The starting design is a 76-residue helical minibinder, modelled against a helical face of a DUF4351 domain-containing protein from Lutispora sp. All structures here are computed, and every change in binding reflects how a prediction model rates that variant's interface, with nothing measured.

Target: MEMLKKISADEELREKYAAREKARLDAISSLKFAEMKGMEKGKAEGRAEGRAEGKAEGRAELLIRLLSKKFGVLPTPLEDSIRNAALPVLDLLAENIFELNSIDEVIRLIDENK

Starting binder: SEITKTVLEMAKEIYEMAKKGNLPEAKKLARKALKLAKKTKDPKVLRRIIILLIAILFLDDGDDDEEAEALLEELQ

Folding the sequences together gives this model.
């Protein structure tokens, strides 16, 4: 039941947190760039591990594009959370695509199932 | 229209099949629903079926990335 912490009830407060978190995580964008460079190297070096990492990376990017089509531009912290999420969490997002009605619900689902 | 009603009822069945893990049948039915959705020329119906099929392609863990990418390009 429920525990549905309805995001709409806390929407104003969550918007303030999201704005602050976005500003902080924009400063972390340089770390994201470094991770992308390491990812490119991994594909060239580790075939077996690269296949597993490449599959998770590709699934995350596909889901980010799907969610972007549904919700519009996603906050950078959410994109990073999706890229770092385990595959079962990504599957859960896709399973619930029509029950997720806001970006905050996507964030909550990830946080609850990390 | 009657086609629209049919497609929307199919979408409900497809979604329930996918949530229960019956992905091969959900994918088959979603492709049929997509063909019907294109006949409706209703952008909202078409968008809903495309999103549903992409999610099913994602869940089925197939090598359907090209199909999913093409469908993403069709979304508004």
């Amino acid at each position: 039941m429920e525990m549905l912490k309805k995001i709409s009830a806390d929407e104003e407060l969550r918007e303030k947190y999201a704005a602050r978190e976005k500003a902080r995580l924009d400063a972390i964008s340089s770390l994201k760039f470094a991770e992308m460079k390491g990812m490119e190297k991994g594909k060239a070096e580790g075939r077996a591990e690269g296949r597993a990492e490449g599959k998770a990376e590709g699934r995350a990017e596909l889901l980010i594009r799907l969610l972007s089509k549904k919700f519009g531009v996603l906050p950078t912290p959410l994109e990073d959370s999706i890229r770092n999420a385990a595959l079962p969490v990504l599957d859960l997002l896709a399973e619930n695509i029509f029950e997720l009605n806001s970006i905050d619900e996507v964030i909550r689902l990830i946080d609850e199932n990390k | 229209s009657e086609i629209t009603k049919t497609v929307l009822e199919m979408a409900k069945e497809i979604y329930e099949m996918a949530k229960k893990g019956n992905l091969p049948e959900a994918k088959k039915l979603a492709r049929k629903a997509l063909k019907l959705a294109k006949k409706t020329k209703d952008p909202k119906v078409l968008r809903r079926i495309i999103i549903l099929l992409i999610a099913i392609l994602f869940l089925d863990d197939g090598d359907d990335d090209e199909e999913a990418e093409a469908l993403l390009e069709e979304l508004q």

The binder's third helix runs through the middle of the site, with Ile51, Ile54, Phe58 and Leu59 covering a largely nonpolar patch that includes the target's Leu62, Leu63, Leu66 and Ala94. On one side, Tyr15 and Lys19 of the first helix meet the target's stretch from Glu95 to Glu99. On the other, the fourth helix lays Leu72 against the target's Leu62, Arg65 and Leu66, and forms salt bridges to that arginine through Glu69 and Glu73.

The first round combines Y15Q in the first helix with R48A in the third, and the pair is predicted to be advantageous. Tyr15 lay against the target's Phe98 and hydrogen-bonded to the backbone of Glu95. Gln15 fits along Glu95, Asn96, Phe98 and Glu99, bonding to the target backbone from Ile97 to Glu99, a job that suits an amide able to both donate and accept hydrogen bonds. Ala48 only grazes Phe98, where Arg48 rested on it. The binder shifts: its Ile51 and Leu52 leave that ring, Ala11 meets it, and Ala55 reaches the target's Ala94. Neither mutation can be credited alone, and both enter the working design.

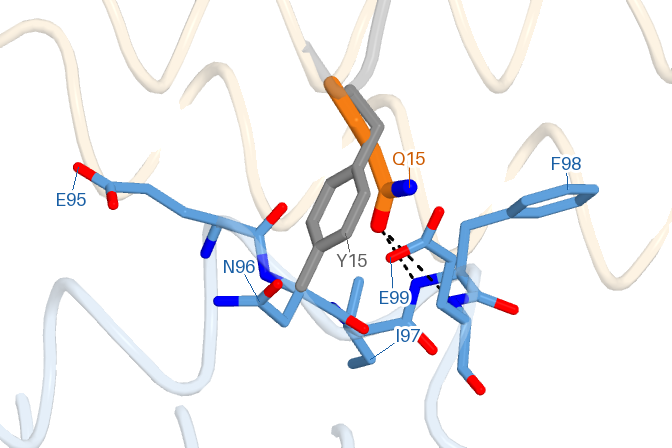
Y15Q near the target's Glu95 to Glu99, with the old binder laid onto the new pose, the old side chain gray, the new one orange and target residues blue. These views use one predicted model apiece and draw its polar contacts as dashes; the description keeps to bonds found in a majority of the models.

Next come L59H in the third helix and D61Y in the following loop, which together underperform badly in silico. Leu59 covered the target's Asp91, Ala94 and Glu95, whereas His59 keeps only Asp91 of these and bonds to Arg59 through its backbone. Tyr61 settles against the target's Gly58, Arg59 and Leu62, a region Asp61 hardly reached. But the pose moves, and Gln15 loses its bond to the target's Phe98 backbone. A polar ring may be a poor substitute for leucine over Ala94, though the tyrosine could share the blame.

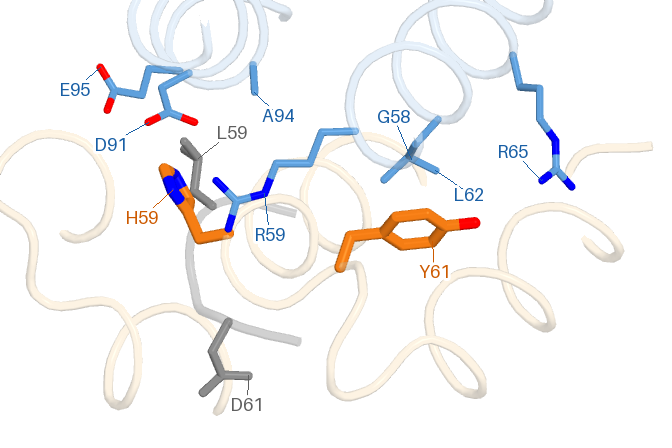
L59H and D61Y among target residues including Gly58, Arg59, Leu62, Asp91 and Ala94.

With Q15F and A48W, the binder is predicted to bind much more weakly. Phe15 has no side-chain group to replace the glutamine's hydrogen bonds and merely brushes the target's Glu95. Trp48 reaches the target's Phe98 and Leu4, but the binder is repositioned, and its Lys19 loses a hydrogen bond to the target's Asn96. Added aromatic surface apparently does not make up for the polar contacts.

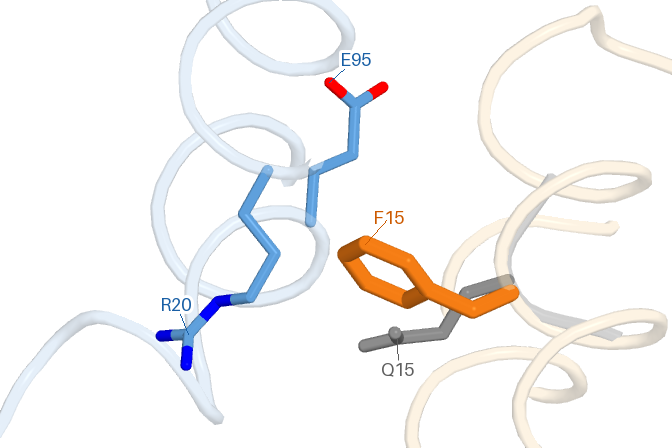
Q15F with the target's Arg20 and Glu95, the old binder laid onto the new pose.

Round four, F58R with L72N, is predicted to be severely damaging. Phe58 lay against the target's Arg59, Leu62 and Ala94, and Leu72 against Arg65 and Leu66. The variant cannot be placed with confidence, so there are no new contacts to read. Plausibly, polar side chains suit this greasy patch poorly, especially a positive one beside the target's Arg59.

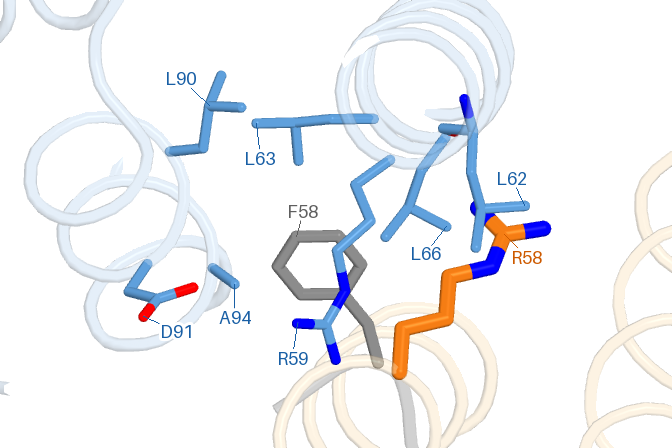
F58R near the target's Arg59, Leu62, Leu63 and Ala94, with the variant laid onto the earlier design's pose.

Pairing I51K with L72I also underperforms by a wide margin. Again no reliable pose emerges. Ile51 sat among the target's Leu66, Lys70 and Ile97, where a lysine would bring charge next to nonpolar groups and another lysine. That is a reasonable suspect, but the reshaping of the binder's residue 72 may matter too.

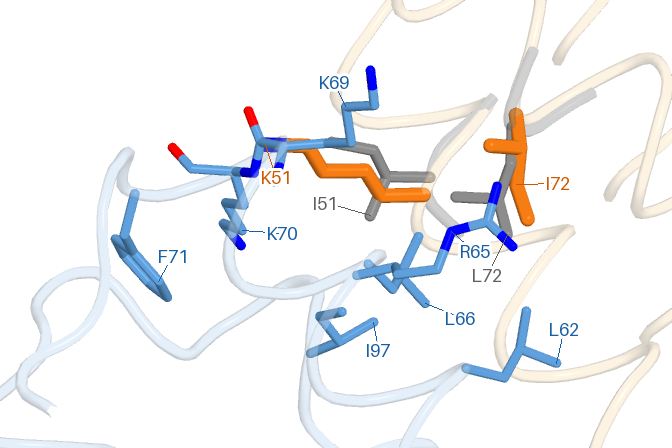
I51K and L72I beside target residues including Arg65, Leu66, Lys70 and Ile97, with the variant laid onto the earlier design's pose.

Predicted binding is far weaker with F58W and L72K. Trp58 keeps the phenylalanine's contacts and extends to the target's Leu63 and Leu90. Lys72, however, gives up the target's Arg65 and Leu66 for Leu62. The binder's Glu69 also loses its salt bridge to Arg65, and its Arg47 no longer bonds to the target's Lys69 backbone. A positive charge near Arg65 may be unsettling this flank, although the tryptophan's effect cannot be separated out.

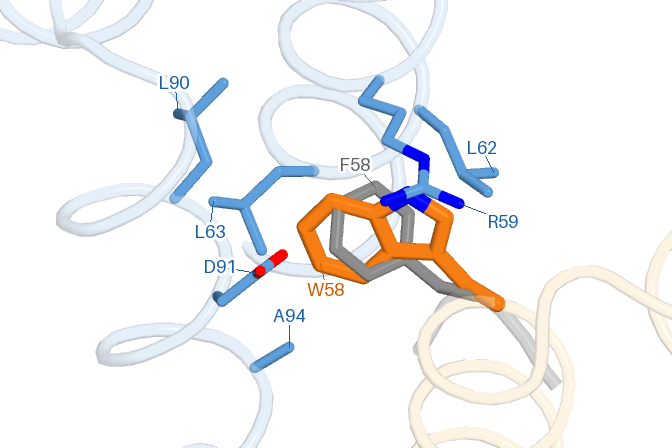
F58W with the target's Arg59, Leu62, Leu63, Leu90, Asp91 and Ala94.

Round seven makes A11I in the first helix and L75M near the binder's C-terminus, a combination predicted to be damaging. Each keeps its partner on the target, Phe98 for residue 11 and Lys69 for residue 75. The binder's Ile51 and Leu52 return to Phe98, while Gln15 loses its bonds to the backbone of Phe98 and Glu99. Perhaps the larger isoleucine holds the first helix too far out.

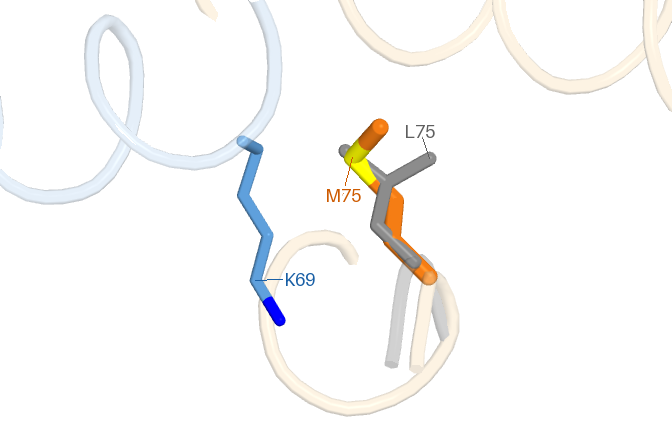
L75M beside the target's Lys69.

Q15R together with Q76N underperforms in silico. Arg15 forms a salt bridge with the target's Glu99 and a hydrogen bond to Asn96, but the glutamine's bonds to the target backbone are gone. The binder's terminal residue only skims the target's Lys69 before and after, so position 15 is the likelier cause.

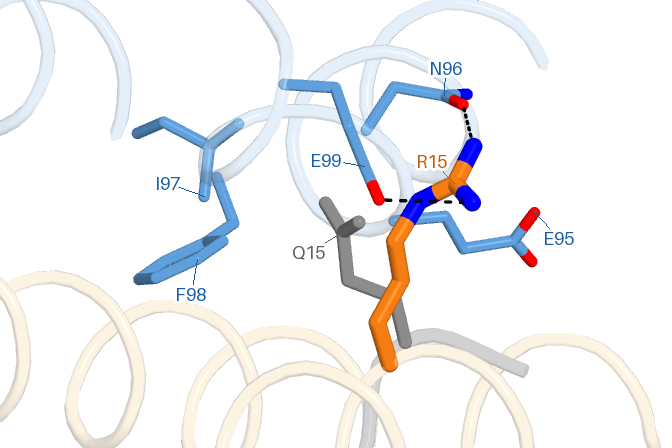
Q15R against the target's Glu95 to Glu99.

In round nine, Q15R is paired with L46I in the third helix, and the variant is predicted to bind more weakly. Residue 46 has no lasting contact with the target in either form. Arg15 lies against the target's Phe98 and again pairs with Glu99, while the binder's Lys19 lets go of Asn96. A similar result with a different companion mutation strengthens the case against arginine here.

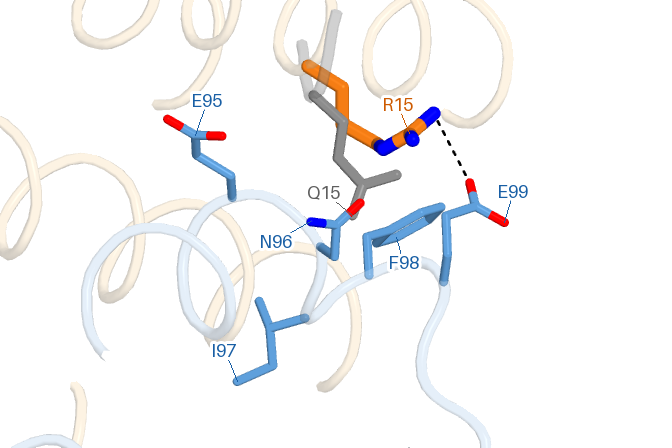
Q15R with the target's Glu95, Asn96, Ile97, Phe98 and Glu99.

The combination of I51T and L59P is predicted to be very damaging. It leaves no trustworthy pose. Threonine offers less nonpolar surface than Ile51 did to the target's Leu66 and Ile97, and proline could distort the end of the third helix as well as removing the leucine over the target's Ala94.

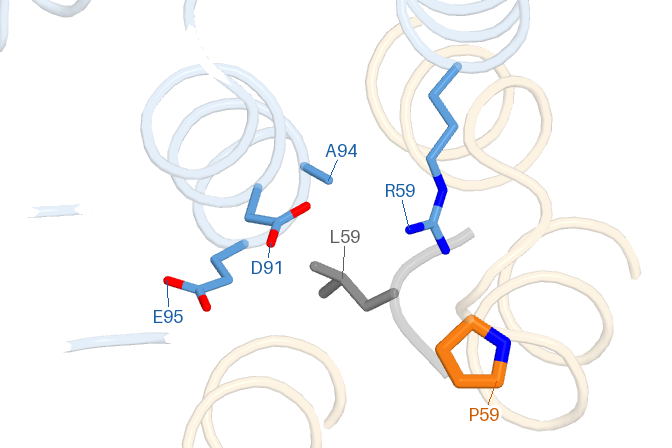
L59P near the target's Arg59, Asp91, Ala94 and Glu95, with the variant laid onto the earlier design's pose.

Round eleven brings Q15K and G62D, and it underperforms computationally. Binder residue 62, at the start of the fourth helix, makes no steady contact either way. Lys15 touches the target's Phe98 and forms a salt bridge with Glu99, but the pose shifts, and both the glutamine's backbone contacts and the bond from Lys19 to the target's Asn96 disappear. As with arginine, an exposed charge pair seems worth less than the amide's fit.

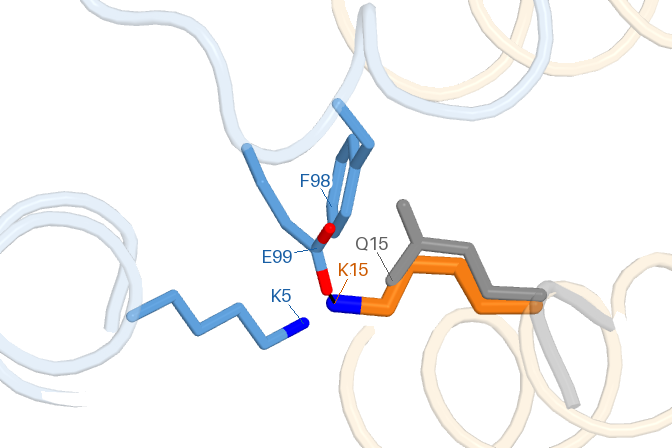
Q15K with the target's Lys5, Phe98 and Glu99, the old binder laid onto the new pose.

A11R plus L75E is predicted to weaken binding sharply. The model finds no convincing placement. Ala11 sat against the target's Phe98, where arginine may simply not fit. Glu75 might be expected to pair with the target's Lys69, which Leu75 leaned on, but nothing here shows that it does.

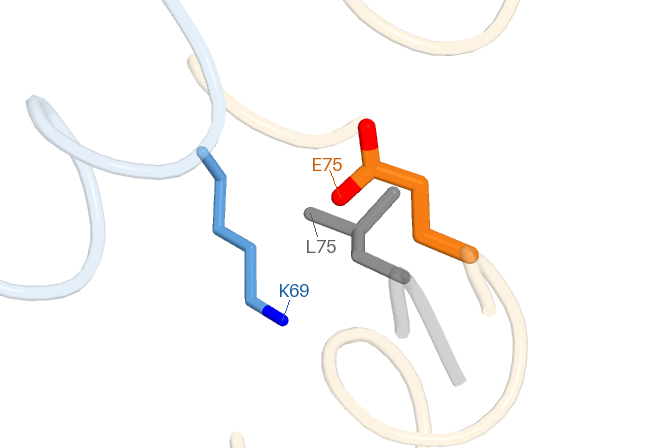
L75E beside the target's Lys69, with the variant laid onto the earlier design's pose.

Round thirteen changes only L8F, in the first helix, and it outperforms the working design in silico. Leu8 already touched the target's Phe98, and Phe8 keeps that contact with a broader, aromatic surface, probably a better match for the ring. The binder's Ala55 also picks up the target's Ile97. This gain belongs to the one mutation, which is carried forward.

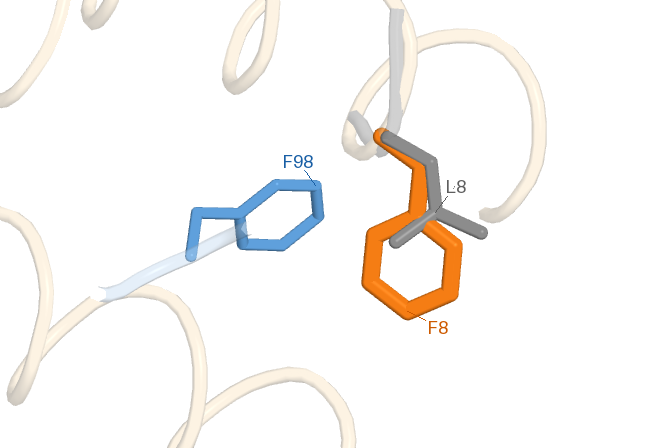
L8F against the target's Phe98.

L72I on its own is predicted to be strongly damaging. Leu72 spanned the target's Leu62, Arg65 and Leu66, while Ile72 scarcely reaches Arg65. The binder shifts, Ala55 leaves the target's Ile97, and Phe58 loses both Leu90 and its backbone bond to the target's Arg59. Isoleucine branches closer to the backbone than leucine, and that shape seems to fit poorly with these neighbours.

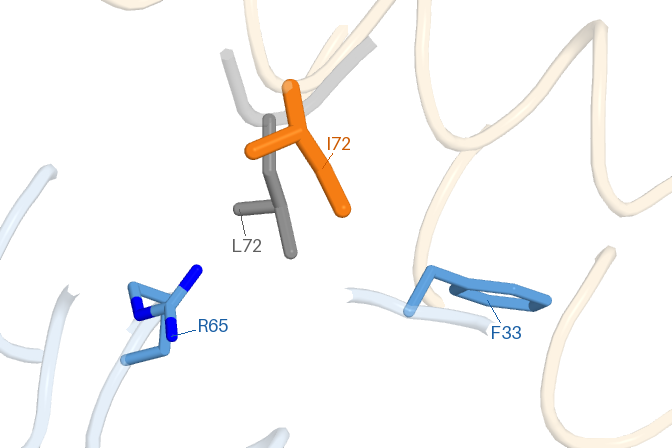
L72I with the target's Phe33 and Arg65, the old binder laid onto the new pose.

Round fifteen makes F58I and L72I together, and this variant is predicted to bind more tightly than the working design. Ile58 gives up the target's Leu90 and Ala94 but keeps Arg59, Leu62, Leu63 and the backbone hydrogen bond. In the shifted pose, Ile72 lies against the target's Arg65, Leu66 and Lys69. The binder's Glu73 gains a salt bridge to Arg65, while its Lys19 loses one to the target's Glu99. Since only F58I separates this variant from the previous one, it accounts for the reversal, perhaps because a smaller side chain lets the fourth helix settle against the target. Whether it would help beside Leu72 is untested. Both mutations join the working design.

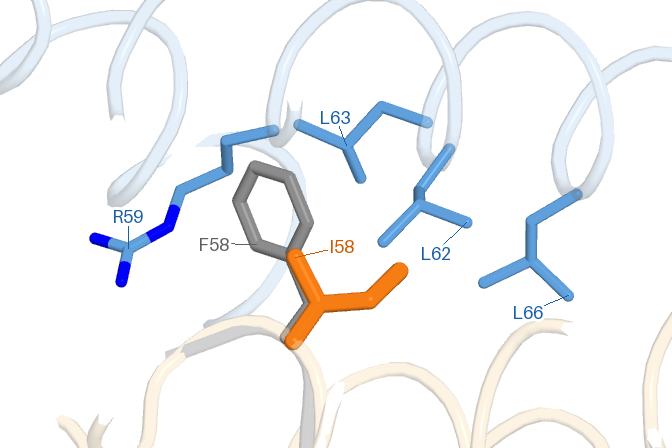
F58I among the target's Arg59, Leu62, Leu63 and Leu66, with the old binder laid onto the new pose.

The single mutation L59K underperforms heavily in silico. Lys59 forms a salt bridge with the target's Glu95 and still touches Asp91, but leaves Ala94. The binder moves, and although its Lys19 regains the target's Glu99, Gln15 slips off Glu95 and Asn96. The acidic neighbours make lysine look attractive, yet nonpolar cover over Ala94 appears to matter more, which also fits the histidine result.

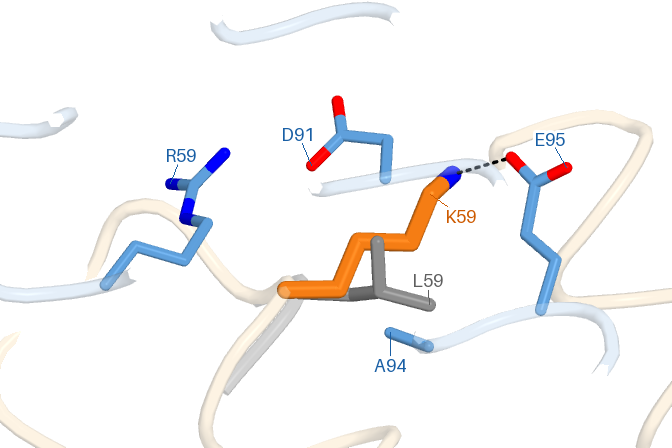
L59K with the target's Arg59, Asp91, Ala94 and Glu95.

Round seventeen, K38R in the second helix with K44D in the third, is predicted to bind far more weakly. Neither position touches the target consistently, before or after. Even so, the pose changes, with the binder's Phe8 leaving the target's Phe98, and its Gln15 and Lys19 leaving Glu95. Contacts at the mutated sites do not explain why.

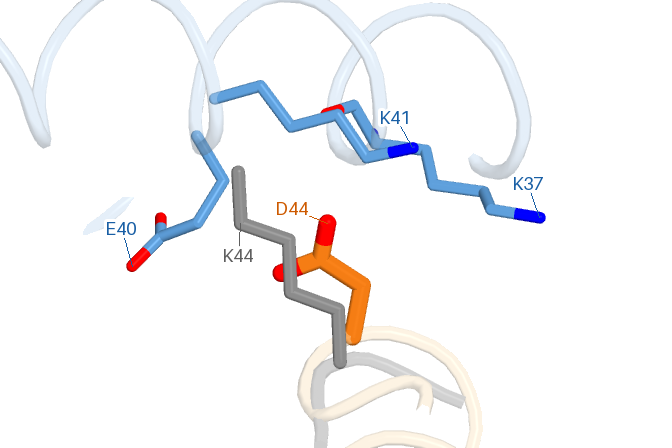
K44D with the target's Lys37, Glu40 and Lys41, the old binder laid onto the new pose.

The best design overall is the one from round fifteen, carrying L8F, Y15Q, R48A, F58I and L72I. Its interface is modelled with confidence, and it is predicted to bind much more tightly than the starting design.

Final binder: SEITKTVFEMAKEIQEMAKKGNLPEAKKLARKALKLAKKTKDPKVLRAIIILLIAILILDDGDDDEEAEALIEELQ

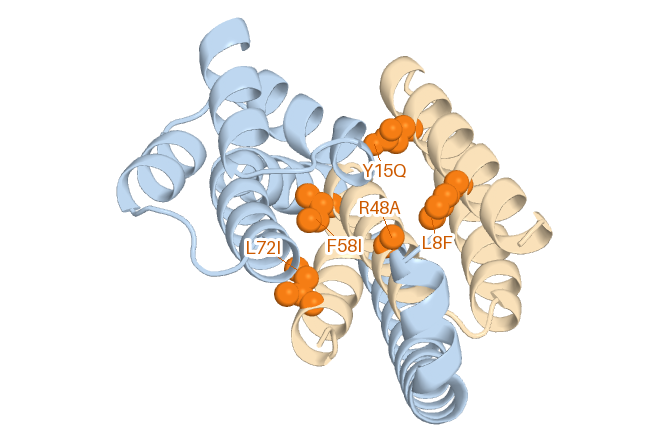
The final complex, with the target pale blue, the binder pale orange and side chains that differ from the start as orange spheres.

For this target, the predictions favor a nonpolar centre with closely fitted polar edges. The binder's Ile51, Ile54, Ala55, Ile58 and Leu59 cover the target's Leu62, Leu63, Leu66, Ala94 and Ile97. Binder positions 58 and 72 are best chosen together, since isoleucine at 72 is favored only alongside isoleucine at 58. The target's Phe98 is well served by an aromatic ring at binder position 8 and, apparently, small residues at 11 and 48. Position 15 favors glutamine, which bonds to the backbone of the target's Ile97 and Phe98. Around the rim, the binder's Lys19 bonds to Asn96, Glu73 pairs with Arg65, and Arg47 and Leu75 hold the target's Lys69.

The predictions disfavor charged or polar replacements at binder positions 51, 58, 59 and 72, proline at 59, and extra bulk at 11 or 48, though most of these were tried only in pairs. They also argue against trading the fit of Gln15 or Leu59 for a salt bridge, however inviting the target's nearby glutamates look.